Mutating a minibinder against ribosomal protein uS19c

The target is small ribosomal subunit protein uS19c from green plants (Viridiplantae).

Target sequence: MARSLKKNPFVGNHLLKKINKLNTKGEKEIIVTWSRASTIIPTMIGHTIAVHNGKDHLPVYITDRMVGHKLGEFAPTRNFRGHVKNDNRSRR

Starting minibinder sequence: EPMSDEEKIRFYRENPDVFLHNLATLRELLRRNDDPAKRERIGRSFIRINGEAARPDVERILAEVAAE

Folding the sequences together gives this model.
């Protein structure tokens, strides 16, 4: 089940324009973006977006279950502070 | 609310079509990068996100692209 969207989700203008263009053409191309803060919206479903993780772009195929999440959640950075906590042993 | 790493792994395990789409795109992204160290880094990140079950396919793709 897709997550409920906020009233005004942020989507980078370049990303939105590219998605709309591809949807109009009926084509699926790899969309390269640096906009990790963009919220996944329903018009993105079925596209594969190569999302920047700080060094590289990683492929993220968009499904309806991802709607409402941020693109960056699916391309974590190497210095991302999820569960890996070498910082818990800082100064060592 | 962001998905945890465990939720992401379960998601890919429950959605093998998403994994296959990501895998097909991985080959193209690796072909765009000539640096072997960068290719290895991308491969490791892919496995971390898509799950350890992806490792044999990623290693095969890395070897194939390197041989070109």
């Amino acid at each position: 089940m897709a997550r409920s969207l906020k009233k005004n989700p942020f989507v980078g203008n370049h990303l939105l324009k590219k998605i709309n263009k591809l949807n109009t053409k009926g084509e699926k191309e790899i969309i390269v973006t640096w906009s990790r803060a963009s919220t996944i919206i329903p018009t993105m479903i079925g596209h594969t977006i190569a999302v920047h993780n700080g060094k590289d772009h990683l492929p993220v195929y968009i499904t309806d279950r991802m709607v409402g999440h941020k693109l960056g959640e699916f391309a974590p950075t190497r210095n991302f502070r999820g569960h890996v906590k070498n910082d818990n042993r800082s100064r060592r | 609310e962001p998905m945890s790493d465990e939720e992401k792994i379960r998601f890919y395990r429950e959605n093998p079509d998403v994994f296959l789409h990501n895998l097909a795109t991985l080959r193209e992204l690796l072909r765009r990068n000539d640096d072997p160290a960068k290719r290895e880094r991308i491969g490791r990140s892919f496995i971390r996100i898509n799950g350890e079950a992806a490792r044999p396919d990623v290693e095969r793709i890395l070897a194939e692209v390197a041989a070109e």

Nothing here is measured: all structures and outcomes are computed predictions.

Problem 1. Would the binder mutation p.Arg48Val tighten or loosen the predicted grip on the target?

Solution. Neither, likely. In helix 3 of the binder, Arg48 only grazes the target's Arg78, whereas valine rests against the target's Phe80. Trading a positive side chain for a small hydrophobic contact brings no clear benefit, so the starting design remains the best design so far.

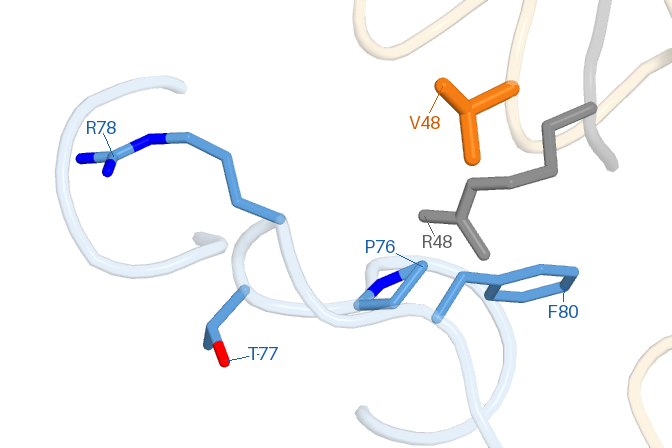
The p.Arg48Val site, with the old side chain in gray, the new one in orange, and target residues including Arg78 and Phe80 in blue. These views use one predicted model apiece and draw its polar contacts as dashes; the text follows the consensus of the predictions, so the two can differ.

Problem 2. Determine whether p.Leu26Ile/p.Ile42Lys retains, exceeds, or falls short of the predicted binding of the best design so far.

Solution. It falls far short. Beforehand, the binder's Leu26 in helix 2 brushes the target's Pro59, and Ile42 in helix 3 lies against the target's Asp56. The variant cannot be placed reliably on the target, so its contacts are unknown. Lysine might look a natural partner for aspartate, but the pair of mutations fares badly, and this trial cannot show which is responsible.

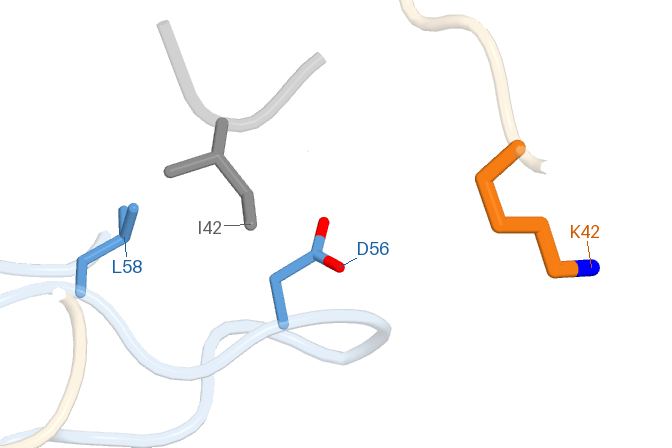
The p.Ile42Lys mutation laid onto the earlier design's pose, beside target Asp56 and Leu58.

Problem 3. Should p.Leu29Asp go into an affinity-maturation round?

Solution. No; it is predicted to undermine binding severely. Leu29, in the binder's helix 2, sits against the target's Ala50 and Pro59, and with aspartate no dependable arrangement of the complex emerges. These nonpolar target side chains probably offer a charged group nothing in return for the water it would have to shed.

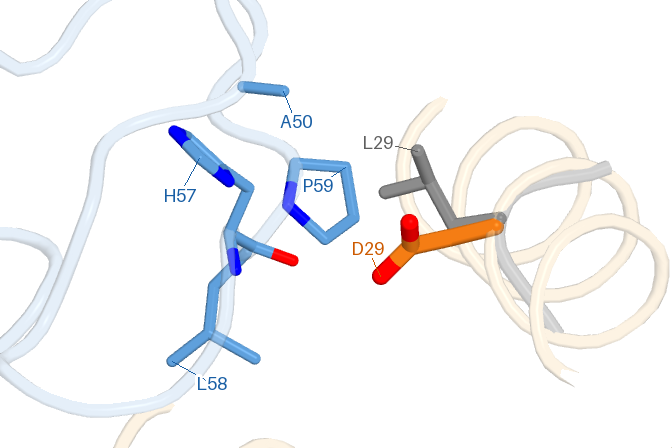
The p.Leu29Asp mutation superimposed on the earlier design's pose, with target Ala50, His57, Leu58 and Pro59.

Problem 4. Could you assess whether p.His21Ile makes this a better or a worse binder?

Solution. A far worse binder, by prediction. His21 in the binder's helix 2 leans on the target's Tyr61, while the isoleucine variant's position on the target is uncertain. Isoleucine branches close to the backbone, and that shape may fit poorly beside the tyrosine ring.

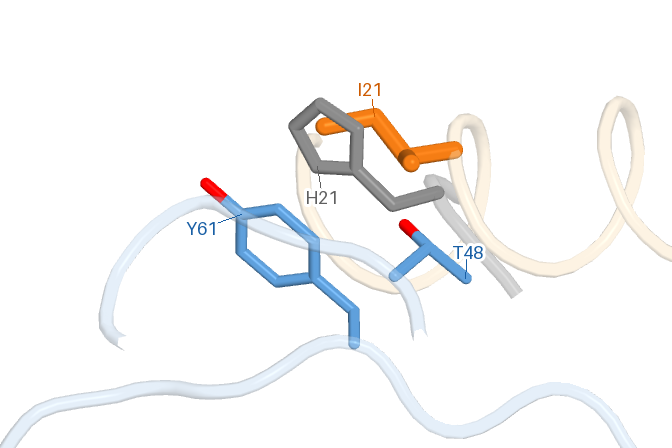
The p.His21Ile site with target Thr48 and Tyr61.

Problem 5. Is predicted binding gained or reduced with p.Glu1Ser?

Solution. Gained. Glu1, in the binder's N-terminal loop, makes only glancing contact with the target's Arg3 and His69, whereas Ser1 forms a backbone hydrogen bond to Arg3. The binder's Asp5 and Arg48 also come to rest on the target's Phe80, and the binder's Asn22 on the target's Pro59. Because the new bond uses the backbone, the small serine may help by letting the terminus settle. This variant becomes the best design so far.

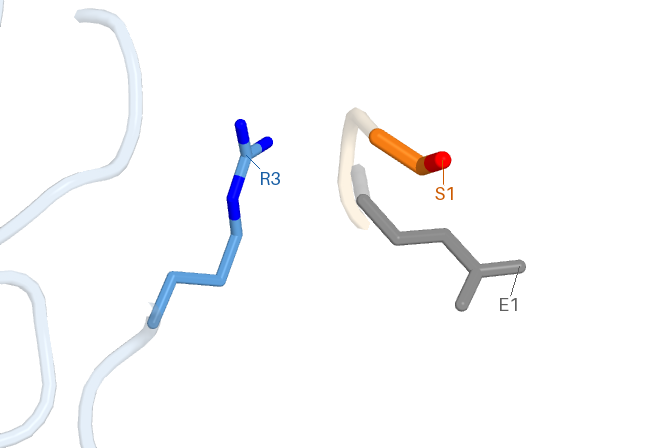
The p.Glu1Ser site with target Arg3.

Problem 6. Would p.Ser1Leu tighten or loosen the modelled grip on the target?

Solution. Loosen it. The backbone hydrogen bond from the binder's first residue moves from the target's Arg3 to its His69. The binder's Met3 loses both its contact with that histidine and its backbone hydrogen bond to the target's Glu73, and the binder's Asp5 leaves the target's Phe80. Leucine seems to disturb the terminal loop, at a cost that a new contact between binder Ile49 and target Leu58 does not repay. Ser1 stays.

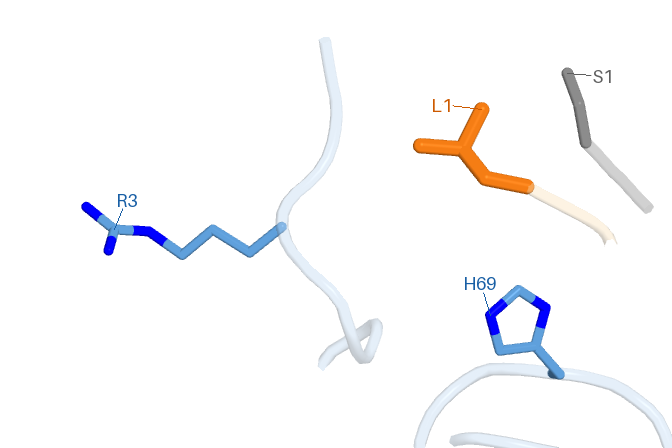
The p.Ser1Leu site with target Arg3 and His69.

Problem 7. Determine whether p.Thr25Gly/p.Ile49Thr retains, exceeds, or falls short of the computed binding of the best design so far.

Solution. It exceeds it. Thr25 in the binder's helix 2 presses against the target's Ile30, Thr48 and Pro59, which glycine hardly reaches. In helix 3, threonine keeps the contact that Ile49 makes with the target's Pro76. The binder's Leu29 gains contact with the target's Leu58, while the binder's Ser1, Asn22 and Glu28 lose their respective links to the target's Arg3, Pro59 and Ile30.

The contacts alone do not explain the gain. Less bulk at position 25 may let the helix sit more comfortably, but neither mutation is tested alone. Both are carried forward.

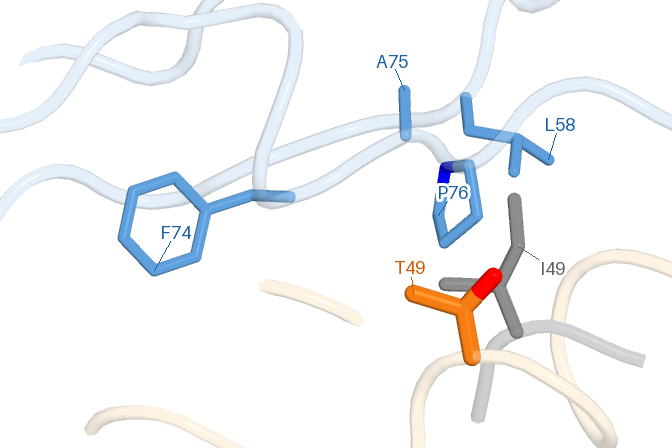
The p.Ile49Thr site with target Leu58, Phe74, Ala75 and Pro76.

Problem 8. Should p.Gly25Glu go into an affinity-maturation round?

Solution. No; predicted binding suffers greatly. The binder's Gly25 lies just within reach of the target's Ile30, Thr48 and Pro59, and with glutamate the binder finds no trustworthy placement. Since both threonine and glycine allow a complex, the likely trouble is a long, charged side chain facing a close and largely nonpolar surface.

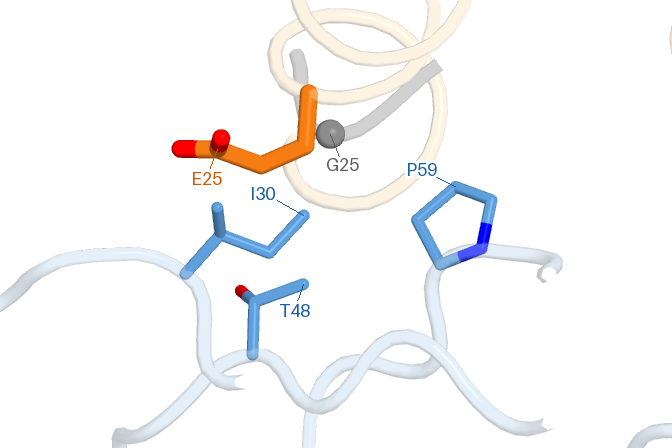
The p.Gly25Glu site with target Ile30, Thr48 and Pro59.

Problem 9. Could you assess whether p.Lys8Arg makes this a better or a worse binder?

Solution. A far better binder, by prediction. At this stage Lys8, in the binder's helix 1, only skims the target's Glu73. Arginine hydrogen-bonds to the backbone of Glu73 and lies against the target's Phe74 and Pro76. Its broad, flat guanidinium group probably suits a site offering both a backbone acceptor and ring surfaces, even though the charge is unchanged. Elsewhere, binder Glu28 regains target Ile30, and binder Leu29 loses target Leu58. Arg8 joins the best design so far.

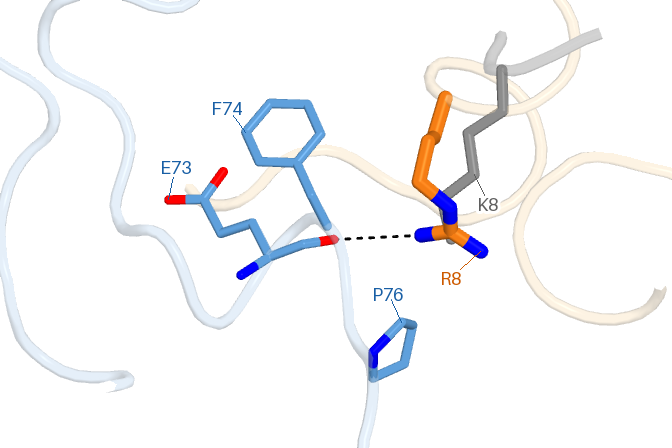
The p.Lys8Arg site with target Glu73, Phe74 and Pro76.

Problem 10. Is predicted binding gained or reduced with p.Arg48Glu?

Solution. Neither; it is essentially unchanged. The binder's Arg48 sits near the target's Arg78, which is also positive. Glutamate removes that pairing but only brushes the target's Arg78 and Asn79, without forming a salt bridge. Water may screen the charges here. The mutation is not kept.

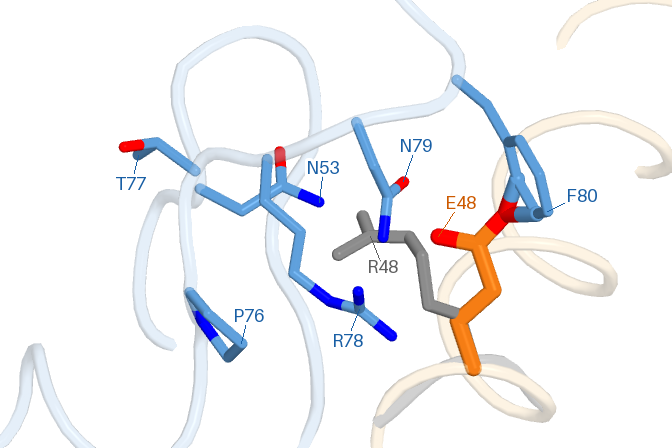
The p.Arg48Glu site with target residues including Arg78, Asn79 and Phe80.

Problem 11. Would p.Lys38His tighten or loosen the predicted grip on the target?

Solution. Neither, likely. Lys38 in the binder's helix 3 has only marginal contact with the target's Asp56, and histidine makes no lasting contact at all. There appears to be little to lose, and Lys38 stays.

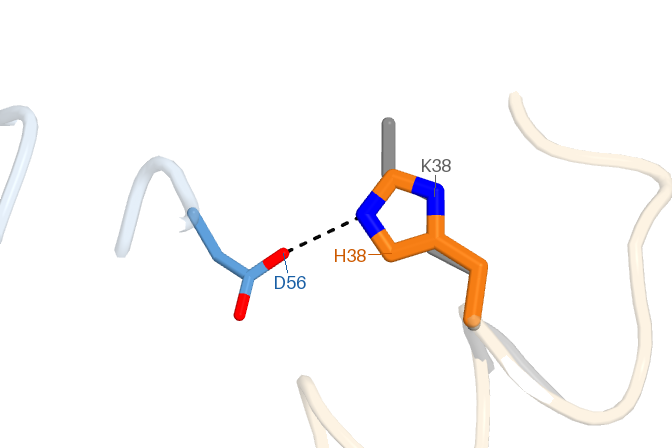
The p.Lys38His site with target Asp56.

Problem 12. Determine whether p.Asp5Glu/p.His21Ala retains, exceeds, or falls short of the predicted binding of the best design so far.

Solution. It retains it. Asp5 in the binder's helix 1 scarcely reaches the target's Pro76, and glutamate has no consistent partner. At binder position 21, alanine still meets the target's Tyr61, as histidine does. The histidine ring therefore seems dispensable here, suggesting that isoleucine's shape is the difficulty in trial 4, although the surrounding sequence differs. Neither mutation is kept.

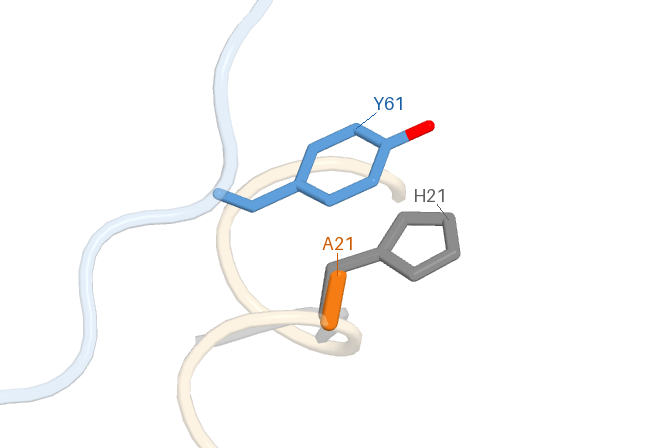
The p.His21Ala site with target Tyr61.

Problem 13. Should p.Pro2Asp go into an affinity-maturation round?

Solution. Optional; modelled binding seems unaffected. In the binder's terminal loop, both proline and aspartate rest against the target's Glu73, but aspartate brings a like charge close to it. The binder's Arg8 loses its hydrogen bond to that residue's backbone, while the binder's Asp17 gains a salt bridge with the target's Arg65. These changes may cancel, and Pro2 stays.

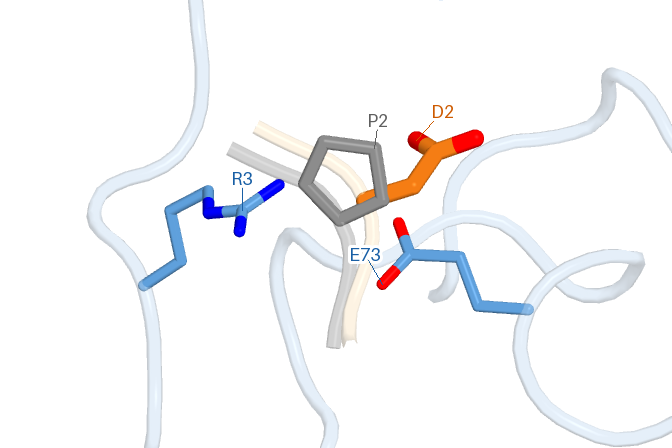
The p.Pro2Asp site with target Arg3 and Glu73.

Problem 14. Could you assess whether p.Ile42Leu/p.Ala53Gly makes this a better or a worse binder?

Solution. Neither; it is predicted to stay comparable. Leucine in the binder's helix 3 preserves isoleucine's contact with the target's Asp56, and the binder's Arg41 adds packing against the same aspartate. In helix 4, neither Ala53 nor glycine engages the target steadily. A conservative swap and a change away from the contact surface seem easy to accommodate, but neither is carried forward.

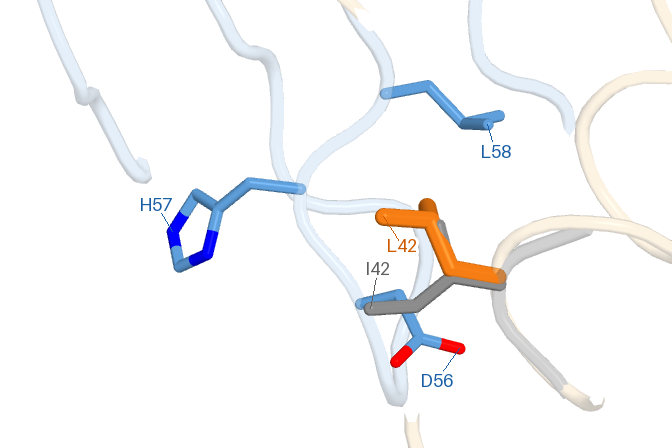
The p.Ile42Leu site with target Asp56, His57 and Leu58.

Problem 15. Is computed binding gained or reduced with p.Arg41Asp?

Solution. Neither; it is about the same. Arg41 in the binder's helix 3 forms a salt bridge with the target's Asp56 while lying against the target's positive Lys55. Aspartate reverses this arrangement, bridging to Lys55 and sitting near the negative Asp56. Either charge thus meets both attraction and repulsion, which may explain the tie. Binder Lys38 also gains a salt bridge to Asp56, and binder Arg48 a contact with target Arg78. Arg41 stays.

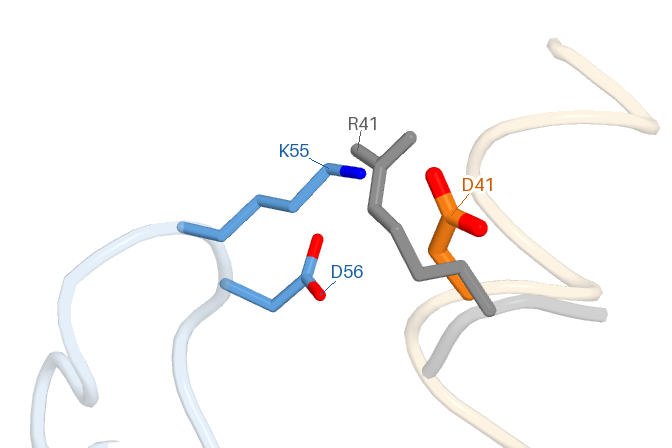
The p.Arg41Asp site with target Lys55 and Asp56.

Problem 16. Would p.Arg32Ala tighten or loosen the expected grip on the target?

Solution. Neither, likely. Arg32 in the binder's helix 2 only grazes the target's Ile30 and Val32. Alanine gives up those contacts, while binder Leu29 picks up target Leu58. The long side chain appears to contribute little, and the best design so far is unchanged.

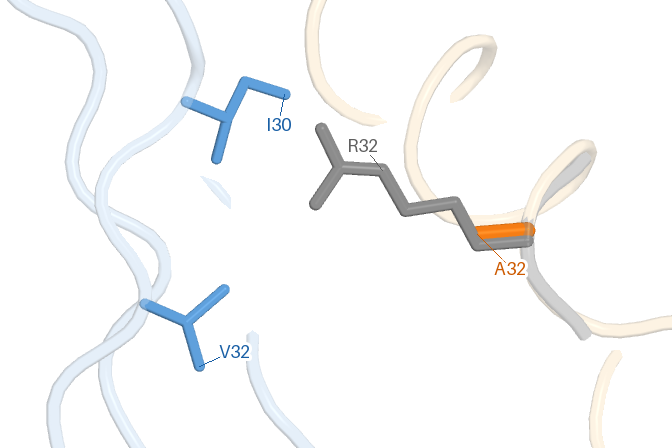
The p.Arg32Ala site with target Ile30 and Val32.

Problem 17. Determine whether p.Arg48Lys retains, exceeds, or falls short of the predicted binding of the best design so far.

Solution. It retains it. Where the binder's Arg48 sits near the like charge of the target's Arg78, lysine hydrogen-bonds to that residue's backbone. With valine and glutamate also making little difference, this position appears tolerant of varied chemistry. Arg48 stays.

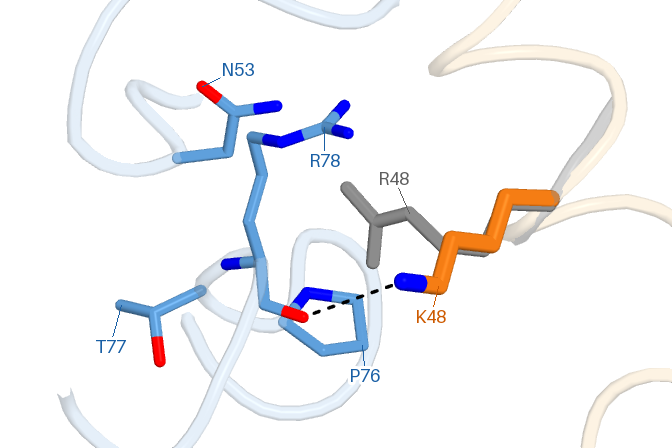
The p.Arg48Lys site with target Asn53, Pro76, Thr77 and Arg78.

The best design overall comes from trial 9 and carries p.Glu1Ser/p.Lys8Arg/p.Thr25Gly/p.Ile49Thr. Its predicted binding is far better than that of the starting design, and its interface is modelled with confidence.

Final minibinder sequence: SPMSDEERIRFYRENPDVFLHNLAGLRELLRRNDDPAKRERIGRSFIRTNGEAARPDVERILAEVAAE

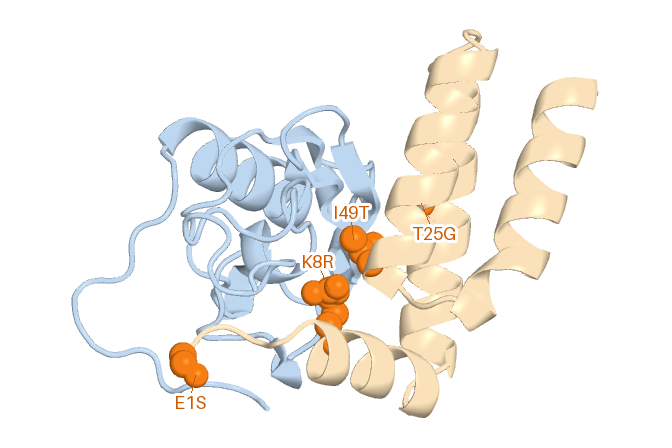
The whole final complex, with the target in pale blue, the binder in pale orange, and the side chains that differ from the start as orange spheres.

Near the binder's N terminus, the predictions strongly favor arginine over lysine at position 8, where it meets the target's Glu73 backbone, Phe74 and Pro76. They prefer a small serine to glutamate or leucine at position 1. The binder's hydrophobic Met3 and Phe11 also meet the target, around its Phe74 and Met66 respectively, although neither is varied.

In the binder's helix 2, the predictions favor a hydrophobic leucine at position 29, against the target's Ile30, Ala50 and Pro59. Histidine or alanine serves at position 21 beside the target's Tyr61, whose backbone hydrogen-bonds to the binder's Asn22. Glycine at binder position 25 is favored together with threonine at 49. In helix 3, isoleucine or leucine suits position 42, and the untested Ser45 and Phe46 cover the target's Leu58 and Pro59. Binder positions 2, 32, 38, 41 and 48 accept the substitutions tried without clear benefit.

The predictions argue most strongly against acidic side chains at binder positions 25 and 29, isoleucine at 21, and the combination p.Leu26Ile/p.Ile42Lys. They favor keeping negative charge off the nonpolar patch around the target's Pro59, while allowing either charge near its Lys55, Asp56 and Arg78.